# Designing a nanobody against a Nocardia DUF4254 protein

The target is a DUF4254 domain-containing protein from Nocardia: MPRCRIADAGTGESKLPGKDLLLAAMRGMPHRSHPVLEAAAELAILHRCRAHSPGSPGDDEIDRQRAELVLAIDRFVLFVTPVPPGGAPLHTETIGTIVDRLAWHCTDAHITHADDEHAHGMAVLLLHKLADAYDELSEEVARGRRRLPSTFRP

Our starting nanobody, numbered sequentially along the chain, is: QVQLVESGGGLVQPGGSLRLSCAASGIEYPILSQGWYRQAPGKQRELVARSLRGGLLLYADSVKGRFTISRDNDKSTVYLQMNSLKPEDTAVYYCNILHNPTDEPILSRSWGQGTQVTVSS

Backbone model:
Amino acid sequence: MPRCRIADAGTGESKLPGKDLLLAAMRGMPHRSHPVLEAAAELAILHRCRAHSPGSPGDDEIDRQRAELVLAIDRFVLFVTPVPPGGAPLHTETIGTIVDRLAWHCTDAHITHADDEHAHGMAVLLLHKLADAYDELSEEVARGRRRLPSTFRP
Amino acid sequence: QVQLVESGGGLVQPGGSLRLSCAASGIEYPILSQGWYRQAPGKQRELVARSLRGGLLLYADSVKGRFTISRDNDKSTVYLQMNSLKPEDTAVYYCNILHNPTDEPILSRSWGQGTQVTVSS
């Protein structure tokens, strides 16, 4: 996809992308170059691979690649967000984990339940509730008001 | 800088075949996945085919059984073999790769300029 040169004018935004850009990237729509958006798009592809062949031998490889992308997101978040004070509230999962869950819900809504109007509607509602929660958490993290769990790897 | 050059597009009759090529240069770090997207006039871009590490493949439902993605690692080239072409396959086809530079935490996706495929009588 050619990069949209006008979309880059939003460089004054938070260093973490908002939910609308994440969801668009997960659907394969044009997006500005951003490590979290690139990882989110790839996570969505991996979830589609699993949805097409559940329980196959490829599931272990899918899980490995998802874990690598989650880690890449979390390292980026660490680089670009302030260190929160030690007394700041601790959240139970990392940004990368939440993005991975969003990618799963995107696949669930738009691939798995695409042809069942009721199930699709319910899946879309759940997707958007999680997306709202992501926006709230990412805002707190970007301002140094929320601590995230450690993601150390050897 | 990674550069991607697509070739092999053109005009073809329904039922015909084309083979798209995407040659990559300037790759400095590992490729995580690569593949093809397309965009028809008035439509959103959509995934056509993707090749990921570990032999994982993904095809859009609209092209399964007709299109085959493959690659030649020695030539840093990914291919899309398109058989049994239909008018609804008319689109600009874009190649892209996702690569992970040695400088964490940067993921980068590179896109080609696109090649036109037109399927008409």

Every structure and effect described here is computed by structure prediction, and none is measured.

1. What are R53Q and G54A, in the binder's CDR2, likely to do to binding? Likely diminish it greatly. R53 forms a salt bridge with target E68 and a backbone hydrogen bond to target Q65, while G54 grazes target E61 and Q65. The variant has no reliable placement on the target. Losing the charge or crowding the glycine's space could each be responsible. The starting sequence remains our working design.

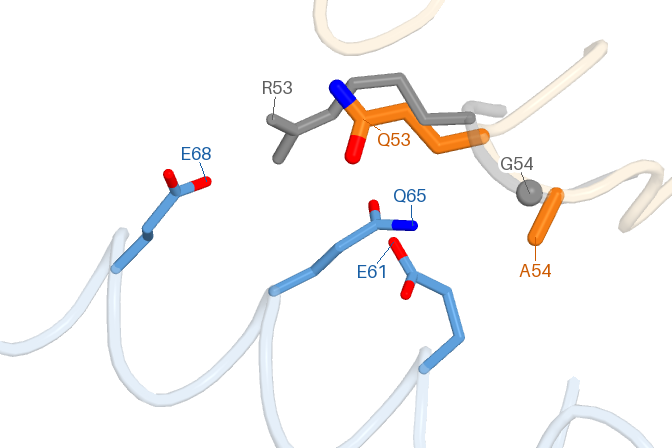
R53Q and G54A beside target E61, Q65 and E68, with old side chains gray, new ones orange and target residues blue. Here and below, any dashes link polar atoms that lie close in one sampled model; the text goes by what most predictions agree on, which may be fewer bonds.

2. How would you rate R53S with P105Y: helps, hurts, or neutral? Hurts badly, by prediction. Serine cannot keep the salt bridge to target E68, and tyrosine replaces a compact CDR3 proline that rests against target R75 and F79. No dependable complex emerges, so we cannot divide the blame.

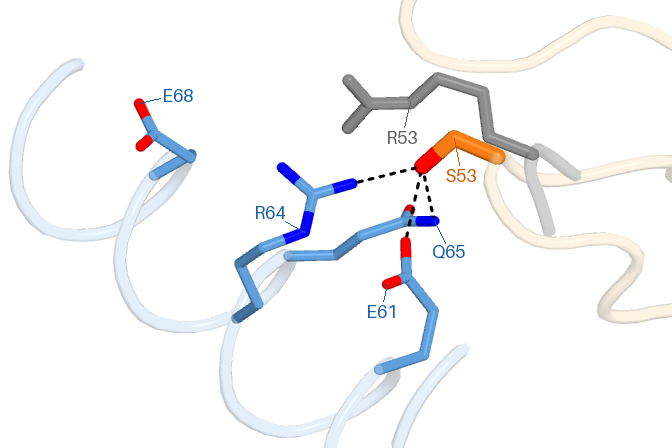
R53S with target E61, R64, Q65 and E68.

3. Assume L98N is introduced in CDR3. Is binding predicted to drop? Yes, steeply. L98 lies against target E42, and with asparagine there the nanobody's position becomes uncertain. Even a glutamate has a nonpolar stem, which leucine may cover better than a small polar amide can.

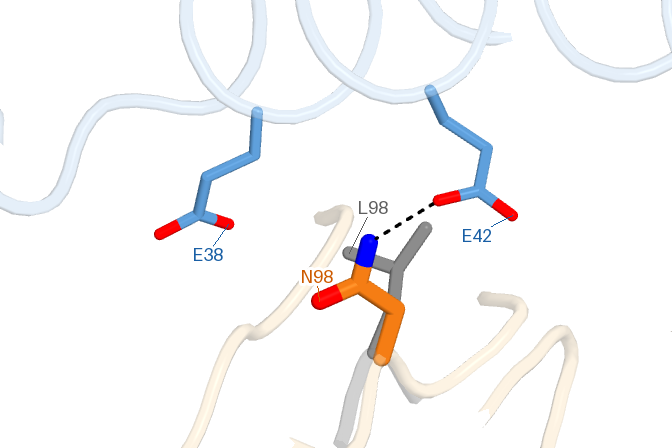
L98N with target E38 and E42.

4. Do L56F and L58P hurt predicted binding? Yes, severely. In CDR2, L56 leans on target E61 and I62, and L58 spans target I45, R48, C49 and H52. Proline would shorten that reach and might distort the backbone, while phenylalanine adds bulk. Without a trustworthy model of the complex, both explanations stay open.

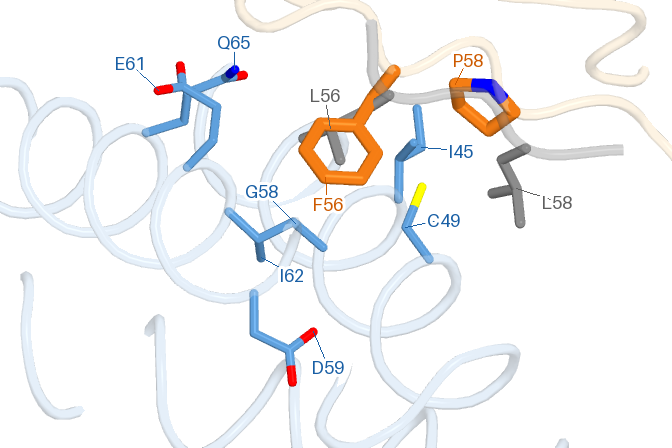
L56F and L58P with target I45, C49, E61 and I62.

5. If we make N100F, do we lose predicted affinity? No, we gain it. N100, in CDR3, has no stable partner, whereas phenylalanine settles against target A72. Alanine's small side chain plausibly leaves room for a ring to bury nonpolar surface. Binder I106 also picks up target F76, though binder Q44 leaves target M29. N100F enters the working design.

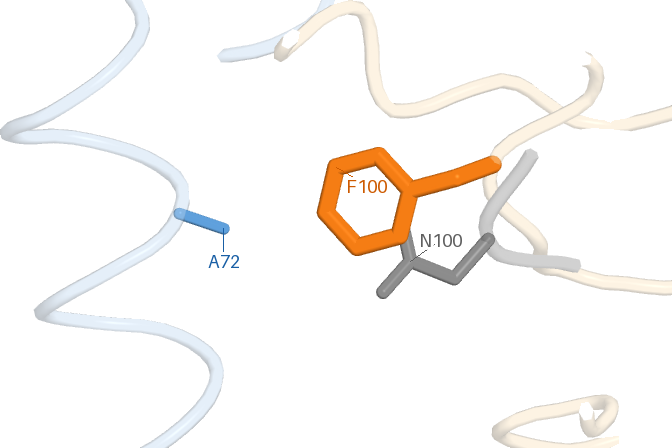
N100F with target A72.

6. What are L56F and F100S likely to do to binding? Likely weaken it a great deal. Serine gives up the contact with target A72. F56 keeps target E61 but trades I62 for G58, and the nanobody shifts on the target. Removing the helpful ring probably matters, although L56F may add a cost of its own.

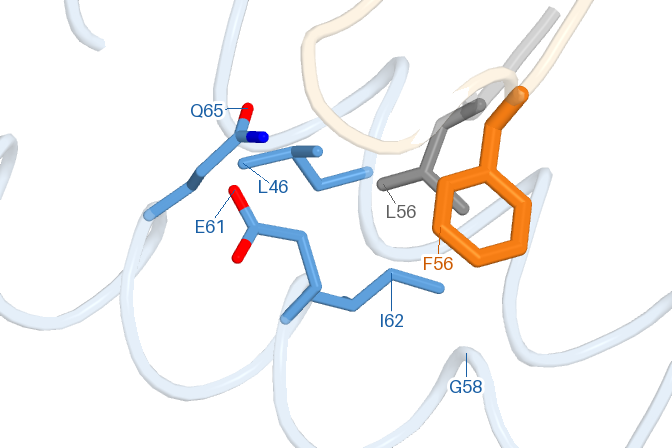
L56F with target G58, E61 and I62.

7. Is S108F, in CDR3, helpful, harmful or neutral? Harmful, the prediction says. S108 makes no lasting contact, and the ring only brushes target S33 and E38. Binder L32 gains packing, but binder R50 and L52 both lose hold of target E42. These scattered changes offer no clear cause.

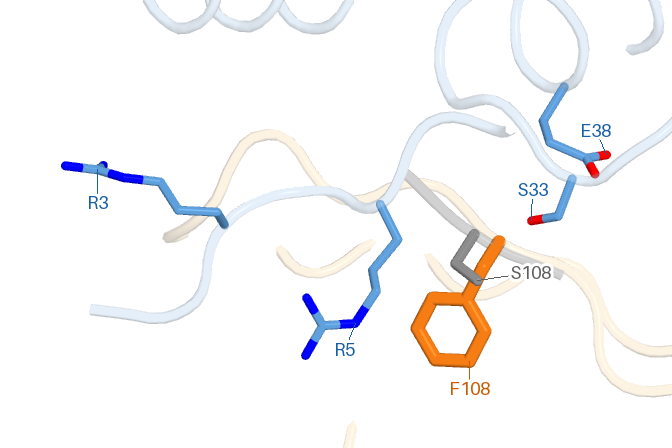
S108F with target R3, R5, S33 and E38.

8. Suppose we introduce L98H and S108T. Is binding predicted to drop? Yes, sharply, and the complex can no longer be modelled with confidence. Histidine puts a polar ring where leucine meets target E42, while threonine alters a position with no steady partner. The result echoes L98N, though the pairing prevents us from blaming histidine alone.

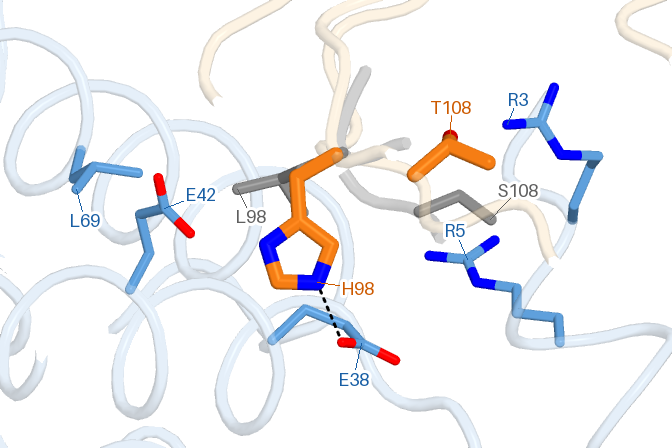
L98H and S108T with target E38, E42 and L69.

9. Do S33D and S108P hurt the nanobody's expected binding? Yes, greatly. Binder S33, in CDR1, hydrogen-bonds to target E42, so aspartate would bring two negative charges together. Proline at 108 could also strain CDR3. Both reasons are inferences, since the variant finds no convincing fit.

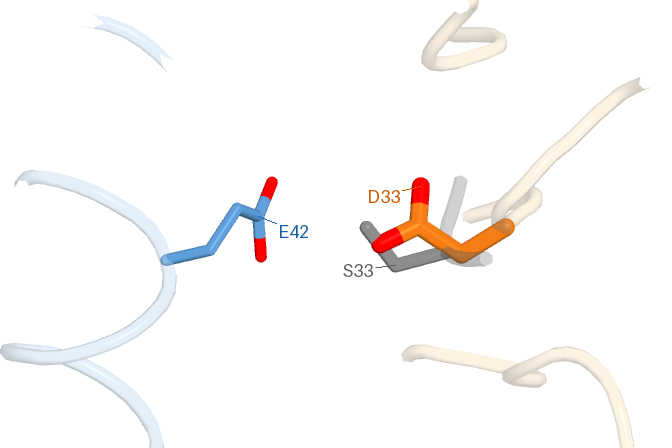
S33D with target E42.

10. If we make L56M and L107D, do we lose affinity? Yes, predicted affinity falls a long way, and the placement is unreliable. L107, in CDR3, nestles against target P35, E38 and A39, where aspartate would face nonpolar groups and a like charge. Methionine may also fit target E61 and I62 less well than L56 does.

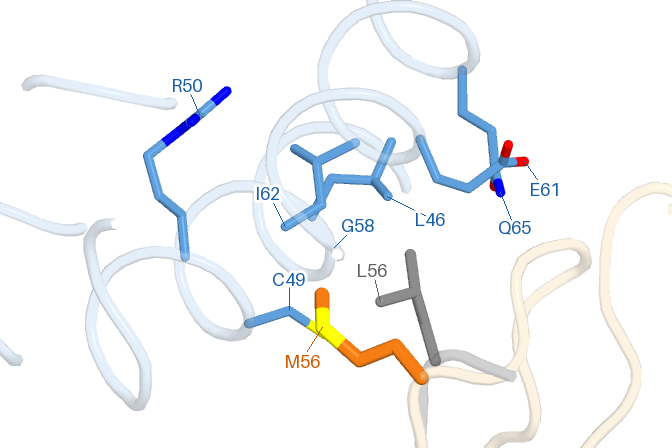
L56M, laid onto the earlier design's pose, with target G58, E61, I62 and Q65.

11. What are P101D and P105D, both in CDR3, likely to do to binding? Likely enhance it. Position 105 exchanges packing against target R75, F76 and F79 for a salt bridge with R75. Position 101 has no steady contact before or after. Binder L107 reaches target A72, while binder R50 loses its salt bridge to target E42. The new charge pair is an appealing explanation, but removing prolines may also let the loop settle differently. Both edits join the working design.

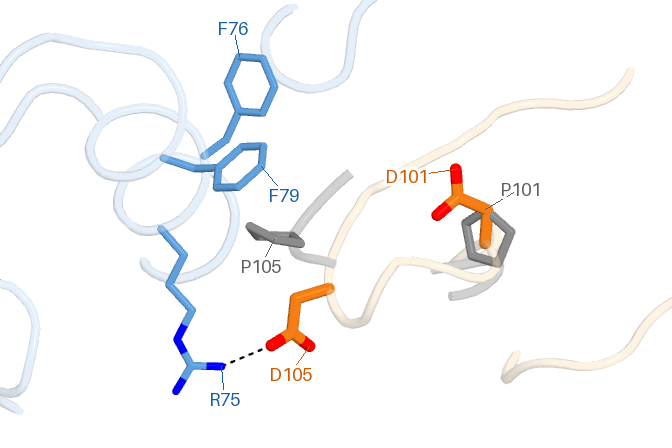
P105D and P101D with target R75, F76 and F79.

12. How do you rate L52I, in CDR2: helps, hurts, or neutral? It is predicted to hurt, by a wide margin. Leucine touches target I45 and L46, but isoleucine keeps only L46. Binder L58 also loses target I45, and new contacts elsewhere evidently do not compensate. Moving the branch point closer to the backbone seems enough to spoil the fit on this hydrophobic patch.

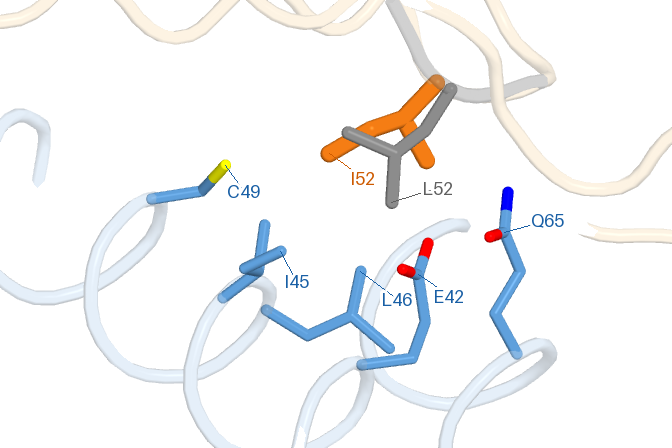
L52I with target E42, I45 and L46.

13. Assume L58Y and S108F are introduced. Is binding predicted to drop? No, it is predicted to rise. Y58 keeps target I45, R48 and C49 and extends to H52, while the binder's framework L47 gains target I45. F108 merely skims target S33. A broad ring plausibly suits the helix face under position 58, and S108F alone hurts in an earlier background, but L58Y is never tested by itself. We carry both forward.

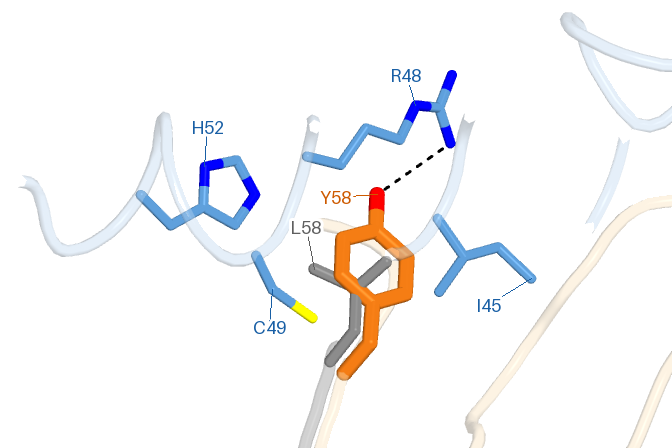
L58Y with target I45, R48, C49 and H52.

14. Do L32G in CDR1 and R50Y in CDR2 hurt modelled binding? Yes, they do. Tyrosine preserves the arginine's contact with target I45. L32 lightly touches target E42 and L69, and glycine retains only the touch on E42. Although other contacts appear, binder L47 and R109 lose packing on target I45 and E38, respectively. A looser CDR1 or disturbed packing around target I45 could be the cause.

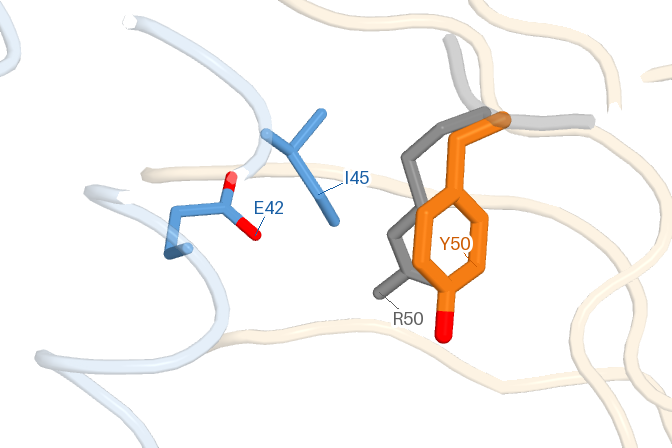
R50Y with target E42 and I45.

15. If we make G54K and F108M, do we lose affinity? No, predicted affinity stays about level. Lysine rests against target E61, which glycine hardly reaches, and methionine drops the faint contact with target S33. Both positions may be tolerant, or the effects may cancel. The working design stays as it is.

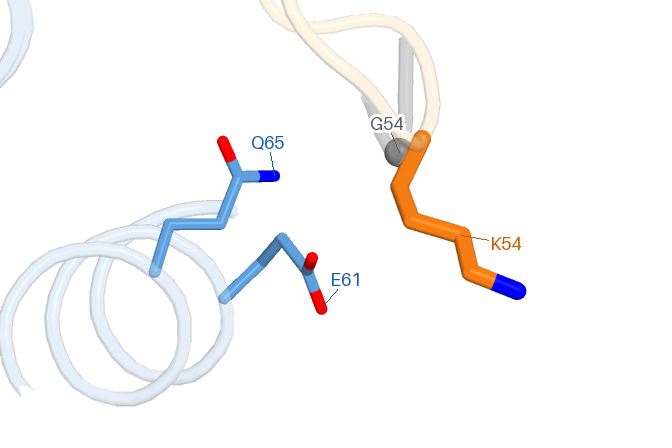
G54K with target E61 and Q65.

16. What is L98N likely to do to binding in the present working design? Likely diminish it greatly. Here asparagine hydrogen-bonds to target E42 in place of leucine's packing, and binder L107 loses target A72 while gaining E38. The new hydrogen bond apparently cannot repay the loss of nonpolar contact, so leucine stays.

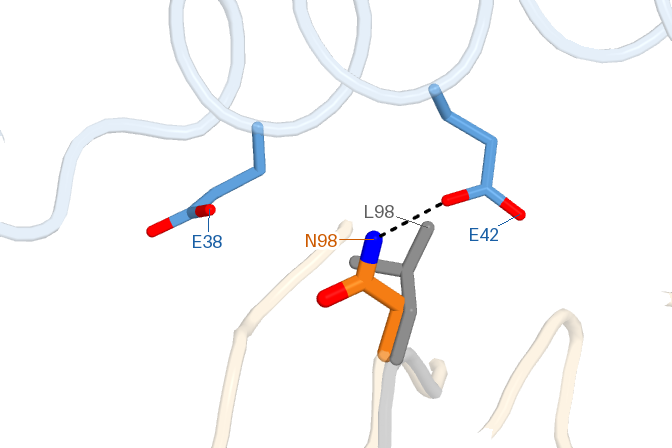
L98N with target E38 and E42.

The best design overall comes from trial 13. It carries L58Y, N100F, P101D, P105D and S108F, and is predicted to bind far better than the start: QVQLVESGGGLVQPGGSLRLSCAASGIEYPILSQGWYRQAPGKQRELVARSLRGGLLYYADSVKGRFTISRDNDKSTVYLQMNSLKPEDTAVYYCNILHFDTDEDILFRSWGQGTQVTVSS

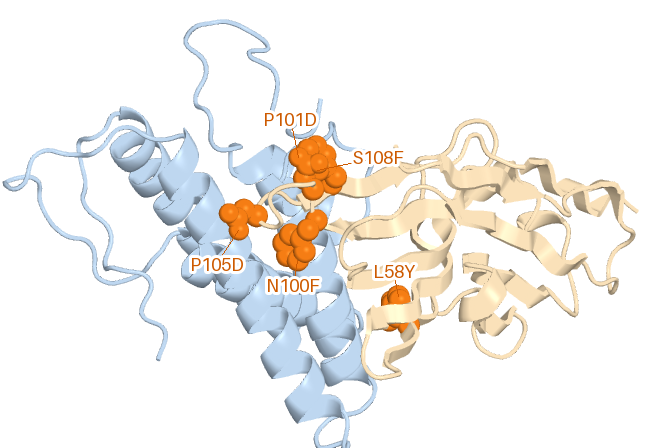
The whole final complex, with the target pale blue, the binder pale orange and side chains that differ from the start as orange spheres.

So what does this target want from a binder? In CDR2, the predictions favor closely fitted nonpolar and aromatic side chains: L52 on target I45 and L46, L56 on target E61 and I62, and Y58 along the target helix from I45 to H52. In CDR3, they favor leucine at 98 against target E42 and phenylalanine at 100, which first meets target A72 and lies against E68 in the final complex. Binder L107 covers target A39 and A72.

Around that packing, the favored design keeps complementary polar partners: binder S33 with target E42, R53 with target E68, D105 with target R75, and R109 with target E38. Binder positions 101 and 108 contribute little direct contact.

The predictions argue most directly against asparagine at 98 and isoleucine at 52. With less certainty, because the edits come in pairs, they also discourage removing the charge at 53, placing phenylalanine at 56 or proline at 58, and putting acids at 33 or 107, beside the target's glutamates.